# Designing a nanobody against the CheW-like domain of CheA

The target is the CheW-like domain of the chemotaxis protein CheA from Cereibacter sphaeroides.

Target sequence: VLDGMVVDVGGQTMVVPVSAIVETLRPRPADIHVLGSGDQVVAIRGSLVPIVDCGSIFGFRAPVRSYEESVLLLVETARQKLCALVVDTIHDQRQVVIKGLENGYGRIPGVAAATILGDGRIALIIAPEEAVDIGTS

Starting nanobody (VHH): QLQLVESGGGLVQPGGSLRLSCEASGFPFDLLIMGWYRQAPGKQRELVAFIITLGGTQYADSVKGRFTISRDNAKNTVYLQMNSLRPEDTAIYYCAALADVGGDLGFYWGKGTPVTVSS

A model of the two together, with the target as the first chain:
């Protein structure tokens, strides 16, 4: 059983483990900065935090140009690195019964597990540390 | 019950192309997350590409720009177009579906179709 934040990314329902979430944000455009490399960061209380667009790293949609209609989930990895994950919408927080995907043939990068929701659709459980690694490498 | 049948594998020269097909039956196709995995001799099975129900796709880094996954929901079929093939693409290619069949959420697999890339 996992306590998770149920979100939508590019039409795919995903779950972010609540244990990794520091806070949720709706950033102002003024808080978003583009580095010389093209990488994007968000200013949070005087710190610049890397942005990882979940739609982009999983390929479910084109990268967003404007975060005005998006939600950022500030996550902290086990190595205490902060990253802002972009999701499209937050639905709710709930406990889910999960099926692990990491120990078999069916590994999906950045995804730790799957669950089935009440409407019969599958939600993918984000592996926060791996997703951050994919998005910041 | 859910069945996955691959076709289209074969022997091809480096630089060539193949198109794999996988027809799914016995489960509503629009509920399936579909993918292609491959297993070379002596290696673990690895993701090649997958496609969510609404058409978004993810690819392994080793195939980006060369392979394209697509789905045709009217034909209950997922495709893998493989271009610019290399000897290291040699493997058995497996169609996979992530599905909850009878309360058993997990991956469901075809029998595989071999692909050999050699001169």
């Amino acid at each position: 059983v996992l306590d998770g934040m149920v979100v939508d990314v590019g039409g795919q329902t995903m779950v972010v483990p609540v244990s990794a979430i520091v806070e949720t944000l709706r950033p102002r455009p003024a808080d978003i900065h583009v580095l010389g490399s093209g990488d994007q960061v968000v200013a949070i209380r005087g710190s610049l935090v890397p942005i990882v667009d979940c739609g982009s790293i999983f390929g479910f949609r084109a990268p967003v140009r404007s975060y005005e209609e998006s939600v950022l989930l500030l996550v902290e990895t086990a190595r205490q690195k902060l990253c802002a994950l972009v999701v499209d919408t937050i639905h709710d927080q709930r406990q889910v019964v999960i099926k692990g995907l990491e120990n078999g043939y069916g590994r999906i990068p950045g995804v730790a597990a799957a669950t089935i929701l009440g409407d019969g659709r599958i939600a993918l459980i984000i592996a926060p540390e791996e997703a951050v690694d994919i998005g910041t490498s | 019950q859910l069945q996955l049948v691959e076709s289209g594998g074969g022997l091809v020269q480096p630089g060539g192309s193949l198109r794999l097909s996988c027809e799914a039956s016995g489960f509503p196709f629009d509920l399936l997350i579909m993918g292609w995995y491959r297993q070379a001799p002596g290696k673990q099975r690895e993701l090649v590409a997958f496609i969510i129900t609404l058409g978004g796709t993810q690819y392994a880094d080793s195939v980006k720009g060369r392979f394209t996954i697509s789905r045709d929901n009217a034909k209950n079929t997922v495709y893998l177009q493989m271009n610019s093939l290399r000897p290291e693409d040699t493997a058995i290619y497996y169609c996979a579906a992530l599905a909850d069949v009878g309360g058993d959420l997990g991956f469901y697999w075809g029998k595989g179709t071999p692909v050999t890339v050699s001169s």

Every structure and outcome here is a computer prediction, with binding judged by the score of a modelled interface rather than measured. Numbering is sequential along each chain and follows no antibody scheme.

The starting nanobody uses both framework and loops. Its framework residues Y37, R45, L47 and W109 lie along the target loop from Y105 to P109. CDR2 meets target G11, Q12, F58 to F60 and I108, while I33 in CDR1 rests on target I122. In CDR3, L98, D100 and L105 cover target strand residues A114 to I116 and I122, and F107 lies against target L101, G106 and I108.

Each design makes one substitution in the parent, the best design up to that point, and is compared with it.

## 1. I52W

With I52W in CDR2, predicted binding is weaker. Isoleucine touches target Q12 and F60; tryptophan keeps F60, leaves Q12 and reaches M14, F58 and L124. Other contacts rearrange, with binder R45, F50 and L54 each losing one. The large ring may gain its reach at the expense of the surrounding fit, and I52 stays.

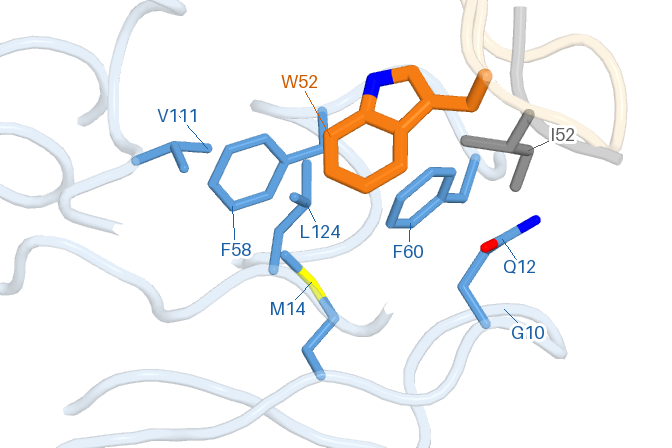
I52W, with the old side chain in gray, the new in orange and target residues, including Q12, M14, F58, F60 and L124, in blue. Dashes in these pictures mark polar contacts in a single prediction; the text counts only contacts that most of the models share.

## 2. F107M

F107M in CDR3 leaves the score about level. Of the phenylalanine's target partners, L101, G106 and I108, methionine keeps only G106. Binder L47 picks up target I108, however, and binder L98 reaches target A114, which may compensate. The parent is retained.

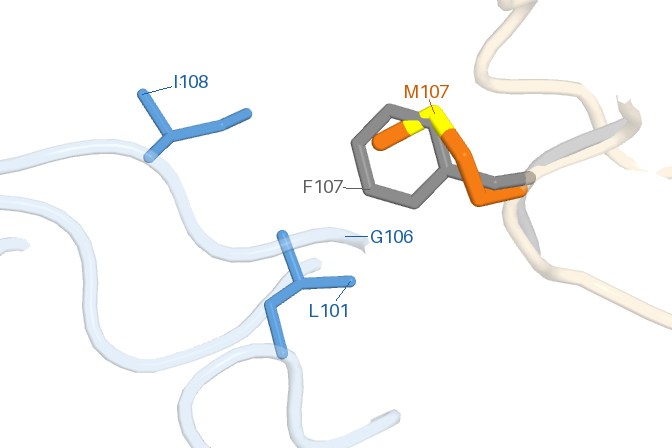
F107M beside target L101, G106 and I108.

## 3. F107H

The modelled interface deteriorates sharply with F107H. Histidine still touches target L101 and G106 and adds a hydrogen bond to the G106 backbone, but loses I108. Methionine also gives up I108 without such a penalty, so the likelier problem is a polar ring in a site suited to nonpolar groups. F107 stays.

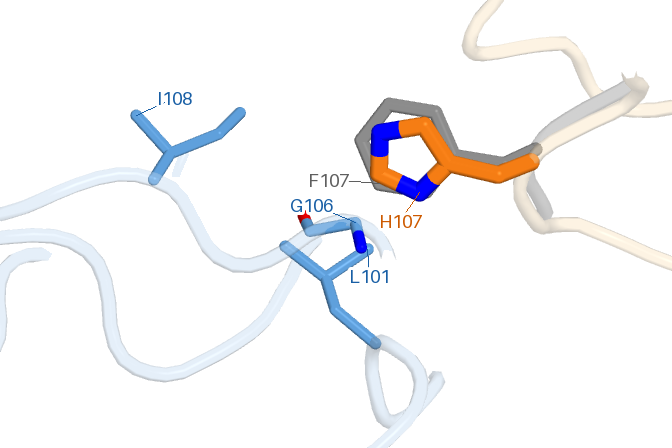
F107H beside target L101, G106 and I108.

## 4. T57Y

The predicted effect of T57Y in CDR2 is roughly neutral. The residue's main-chain hydrogen bond moves from target G59 to F58. Binder D30 gains a salt bridge to target R121, while binder F50, Q58 and L105 each lose a packing contact. These changes may cancel out, and the parent stands.

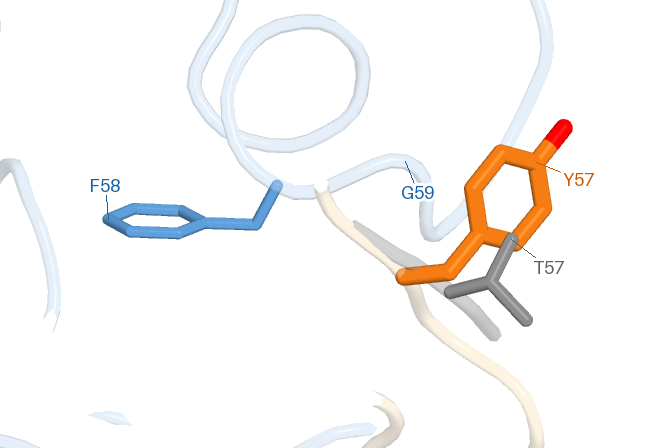
T57Y with target F58 and G59.

## 5. L105T

L105T in CDR3 is computed to be unfavorable. Leucine spans target K99, A114, T115 and I122, whereas threonine reaches only K99. The shorter, more polar side chain probably leaves the target's strand surface poorly covered, so leucine is kept.

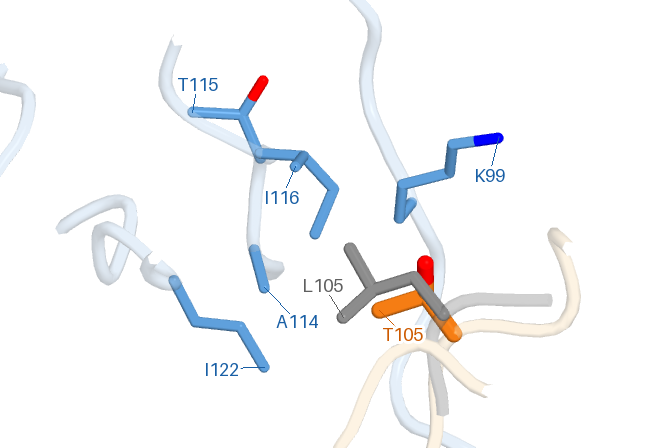
L105T with target K99, A114, T115, I116 and I122.

## 6. Q58M

With Q58M in CDR2, the modelled interface improves. Glutamine lies against target F58; methionine holds that contact and adds target P109. A flexible, nonpolar side chain plausibly suits the space between these two rings, at least in this parent. Q58M is carried forward.

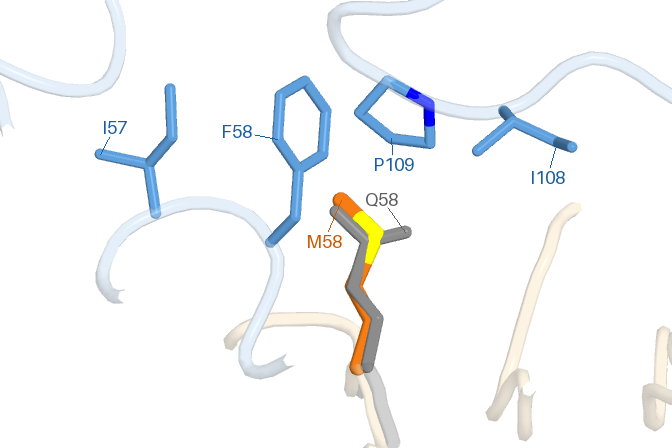
Q58M with target I57, F58, I108 and P109.

## 7. A99L

A99L in CDR3 has a strongly negative predicted effect. Neither alanine nor leucine does more than graze target I122, but the nanobody shifts on the target. Binder Y37 trades its hydrogen bond to the target R107 backbone for one to Y105, and binder R45 loses target Y105. The extra bulk probably acts indirectly, by disturbing how the binder sits. A99 stays.

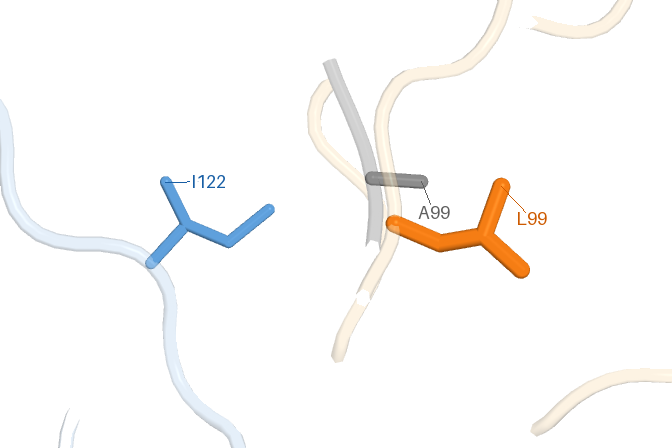
A99L near target I122.

## 8. I33L

Predicted binding is stronger with I33L in CDR1. Isoleucine touches target I122, while leucine touches both I122 and L124; binder M58 also gains target I108. The two side chains are the same size, so moving the branch point outward seems to give a better match to this hydrophobic strand. This design becomes the parent.

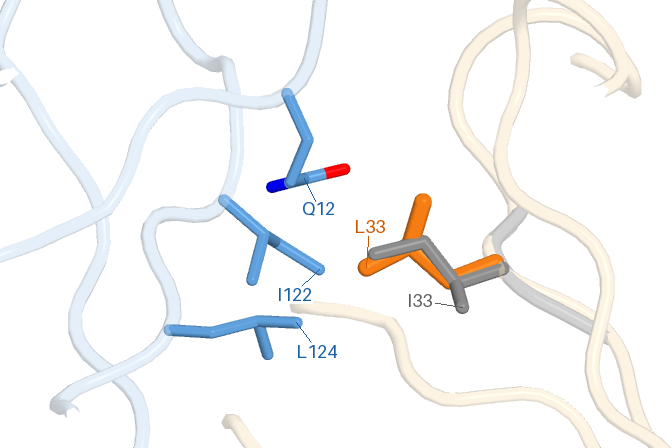
I33L with target Q12, I122 and L124.

## 9. I52T

I52T is slightly inferior by the score. Threonine meets the same target residues as isoleucine, Q12 and F60, so the contacts do not explain the small difference. The substitution is not kept.

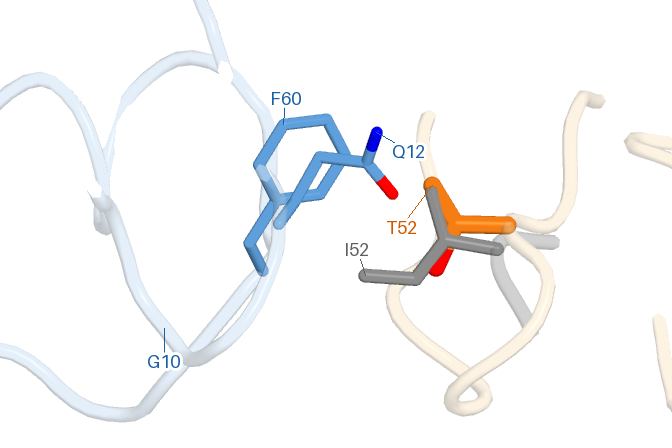
I52T with target G10, Q12 and F60.

## 10. L31W

L31W in CDR1 makes little difference to predicted binding. Leucine only brushes target I122, whereas tryptophan settles against target G120. Meanwhile binder L33 loses target L124, which may offset the new contact. The parent keeps L31.

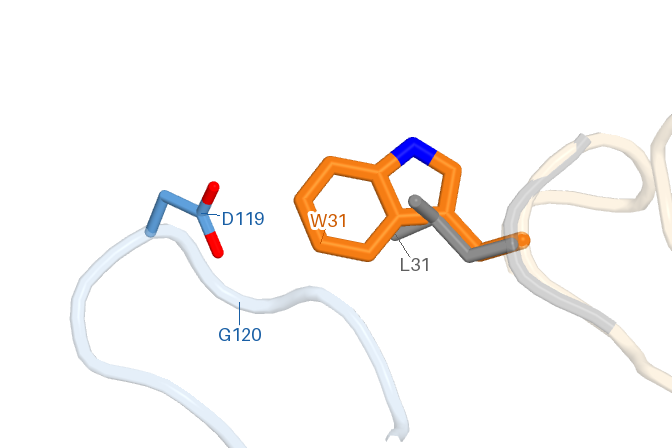
L31W near target D119 and G120.

## 11. I52Y

The predicted effect of I52Y is negative. Like tryptophan, tyrosine keeps target F60 and gains L124 but gives up Q12. The main-chain hydrogen bond between binder T57 and target G59 also disappears. Both aromatic results suggest that a large ring here unsettles the rest of CDR2, and I52 remains.

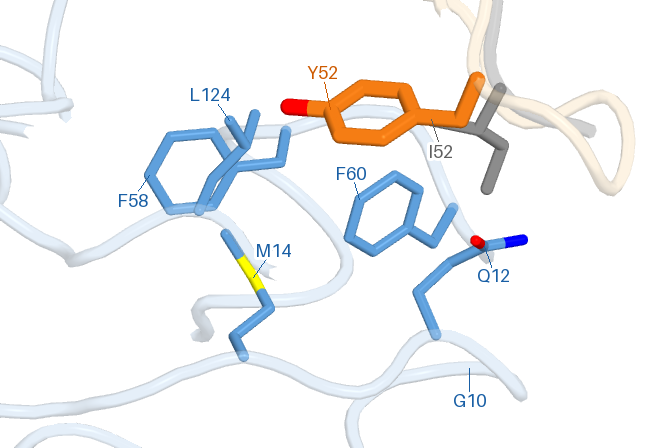
I52Y among target residues including Q12, F60 and L124.

## 12. L54A

L54A in CDR2 is slightly superior by the score. Alanine touches target G11 just as leucine does, so the contacts offer no clear cause, although they suggest that leucine's extra carbons are dispensable. L54A joins Q58M and I33L in the parent.

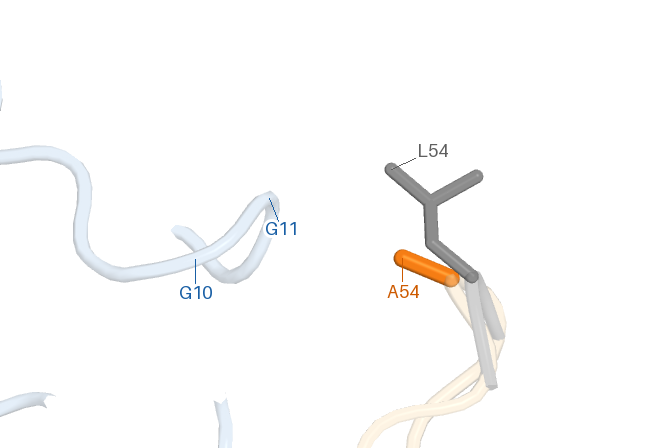
L54A beside target G10 and G11.

## 13. A99G

With A99G, predicted binding is essentially unchanged. Glycine, like alanine, has only marginal contact with target I122, and neighboring binder L98 loses its contact with that residue. Taken with A99L, this suggests that the position tolerates losing volume much better than gaining it. Alanine is retained.

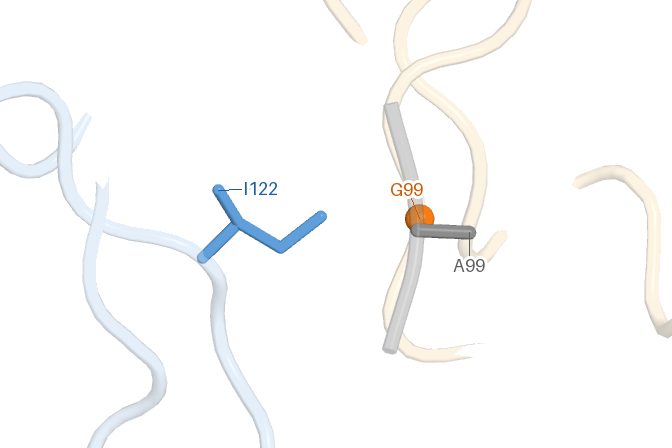
A99G near target I122.

## 14. I52T

I52T, now in the parent carrying A54, is computed to be about neutral. Threonine again preserves the contacts with target Q12 and F60. Elsewhere, binder Y37, L47 and L98 gain interactions while binder A54, T57 and M58 lose some. Threonine seems close enough to isoleucine in shape to fit, but it offers no advantage in either parent and is not adopted.

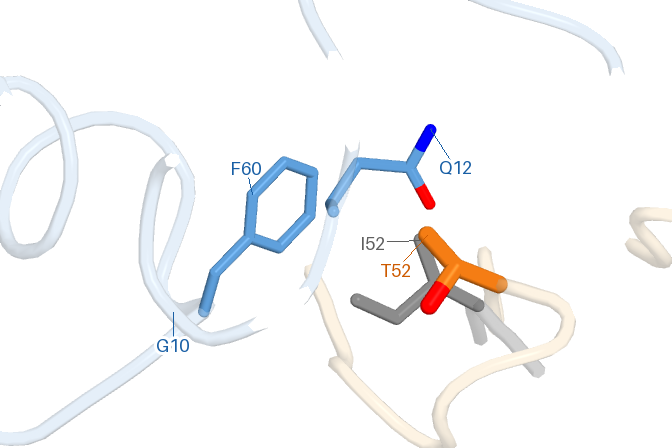
I52T alongside target G10, Q12 and F60.

## 15. T57A

T57A is computed to be favorable. The hydrogen bond to target G59 survives, since it joins two backbones and needs no threonine side chain. No contact is gained; binder A54 loses target G11 and binder M58 loses target I108, so the contacts leave the improvement unexplained. T57A is carried forward.

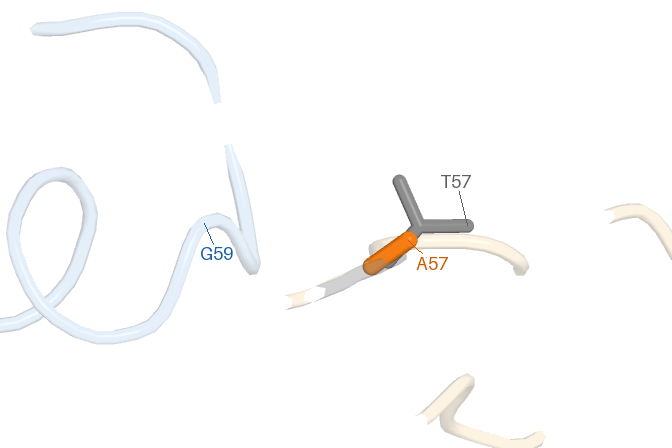
T57A beside target G59.

## 16. M58Q

M58Q, which restores the starting residue, scores about the same as the parent. Methionine packs against target F58 and P109. Glutamine keeps the F58 contact and now forms a main-chain hydrogen bond with it, plus a hydrogen bond to the P109 backbone. These bonds, absent at the start, may explain why glutamine matches methionine here but not in design 6. M58 stays.

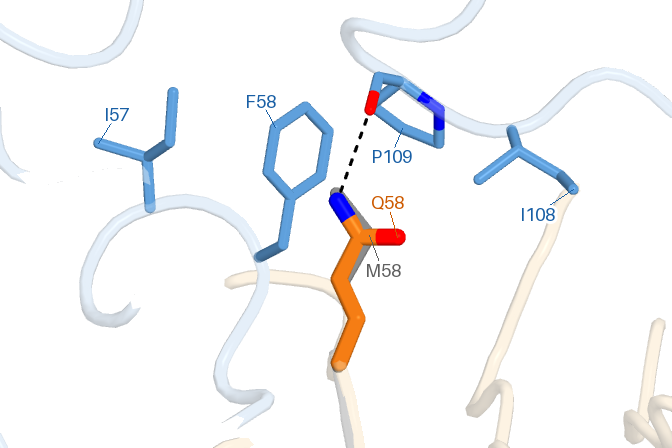
M58Q with target I57, F58, I108 and P109.

## The final design and what the target wants

The best design overall is design 15, I33L/L54A/T57A/Q58M. Its predicted binding is far stronger than that of the start, and its interface is modelled with confidence.

Final sequence: QLQLVESGGGLVQPGGSLRLSCEASGFPFDLLLMGWYRQAPGKQRELVAFIITAGGAMYADSVKGRFTISRDNAKNTVYLQMNSLRPEDTAIYYCAALADVGGDLGFYWGKGTPVTVSS

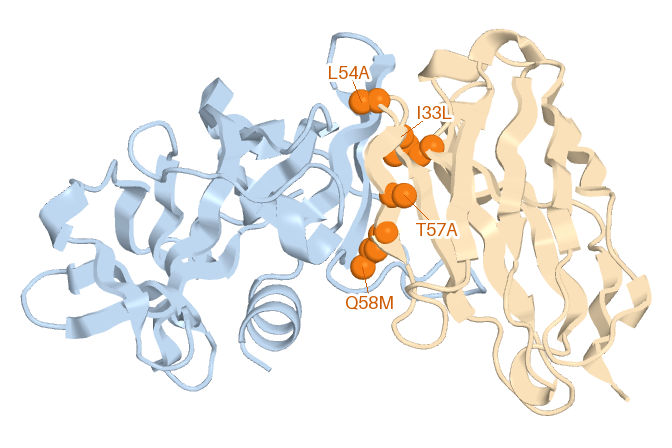
The final complex, with the target in pale blue, the binder in pale orange and the side chains that differ from the start as orange spheres.

The predictions favor a binder that covers the target's hydrophobic strand surface with aliphatic side chains. Binder L33 spans target I122 and L124, while binder L105 reaches across target K99, A114, T115 and I122, supported by binder L98. Binder position 107 favors a nonpolar residue, with phenylalanine and methionine about equal. Framework Y37, R45, L47 and W109 hold the target's Y105 to P109 loop in the model, though no substitution tests them.

In CDR2, the predictions favor modest size: isoleucine at 52 against target Q12 and F60, alanine at 57, where the backbone makes the bond, and, by a slight margin, alanine at 54. Methionine at 58 suits target F58 and P109, although glutamine does as well in the final setting.

The binder substitutions to avoid, by these predictions, are large aromatics at 52, a bulky residue such as leucine at 99, a short polar residue such as threonine at 105, and histidine at 107. Several of these create new contacts and still score worse, so an added contact is worth pursuing only when the surrounding fit is preserved.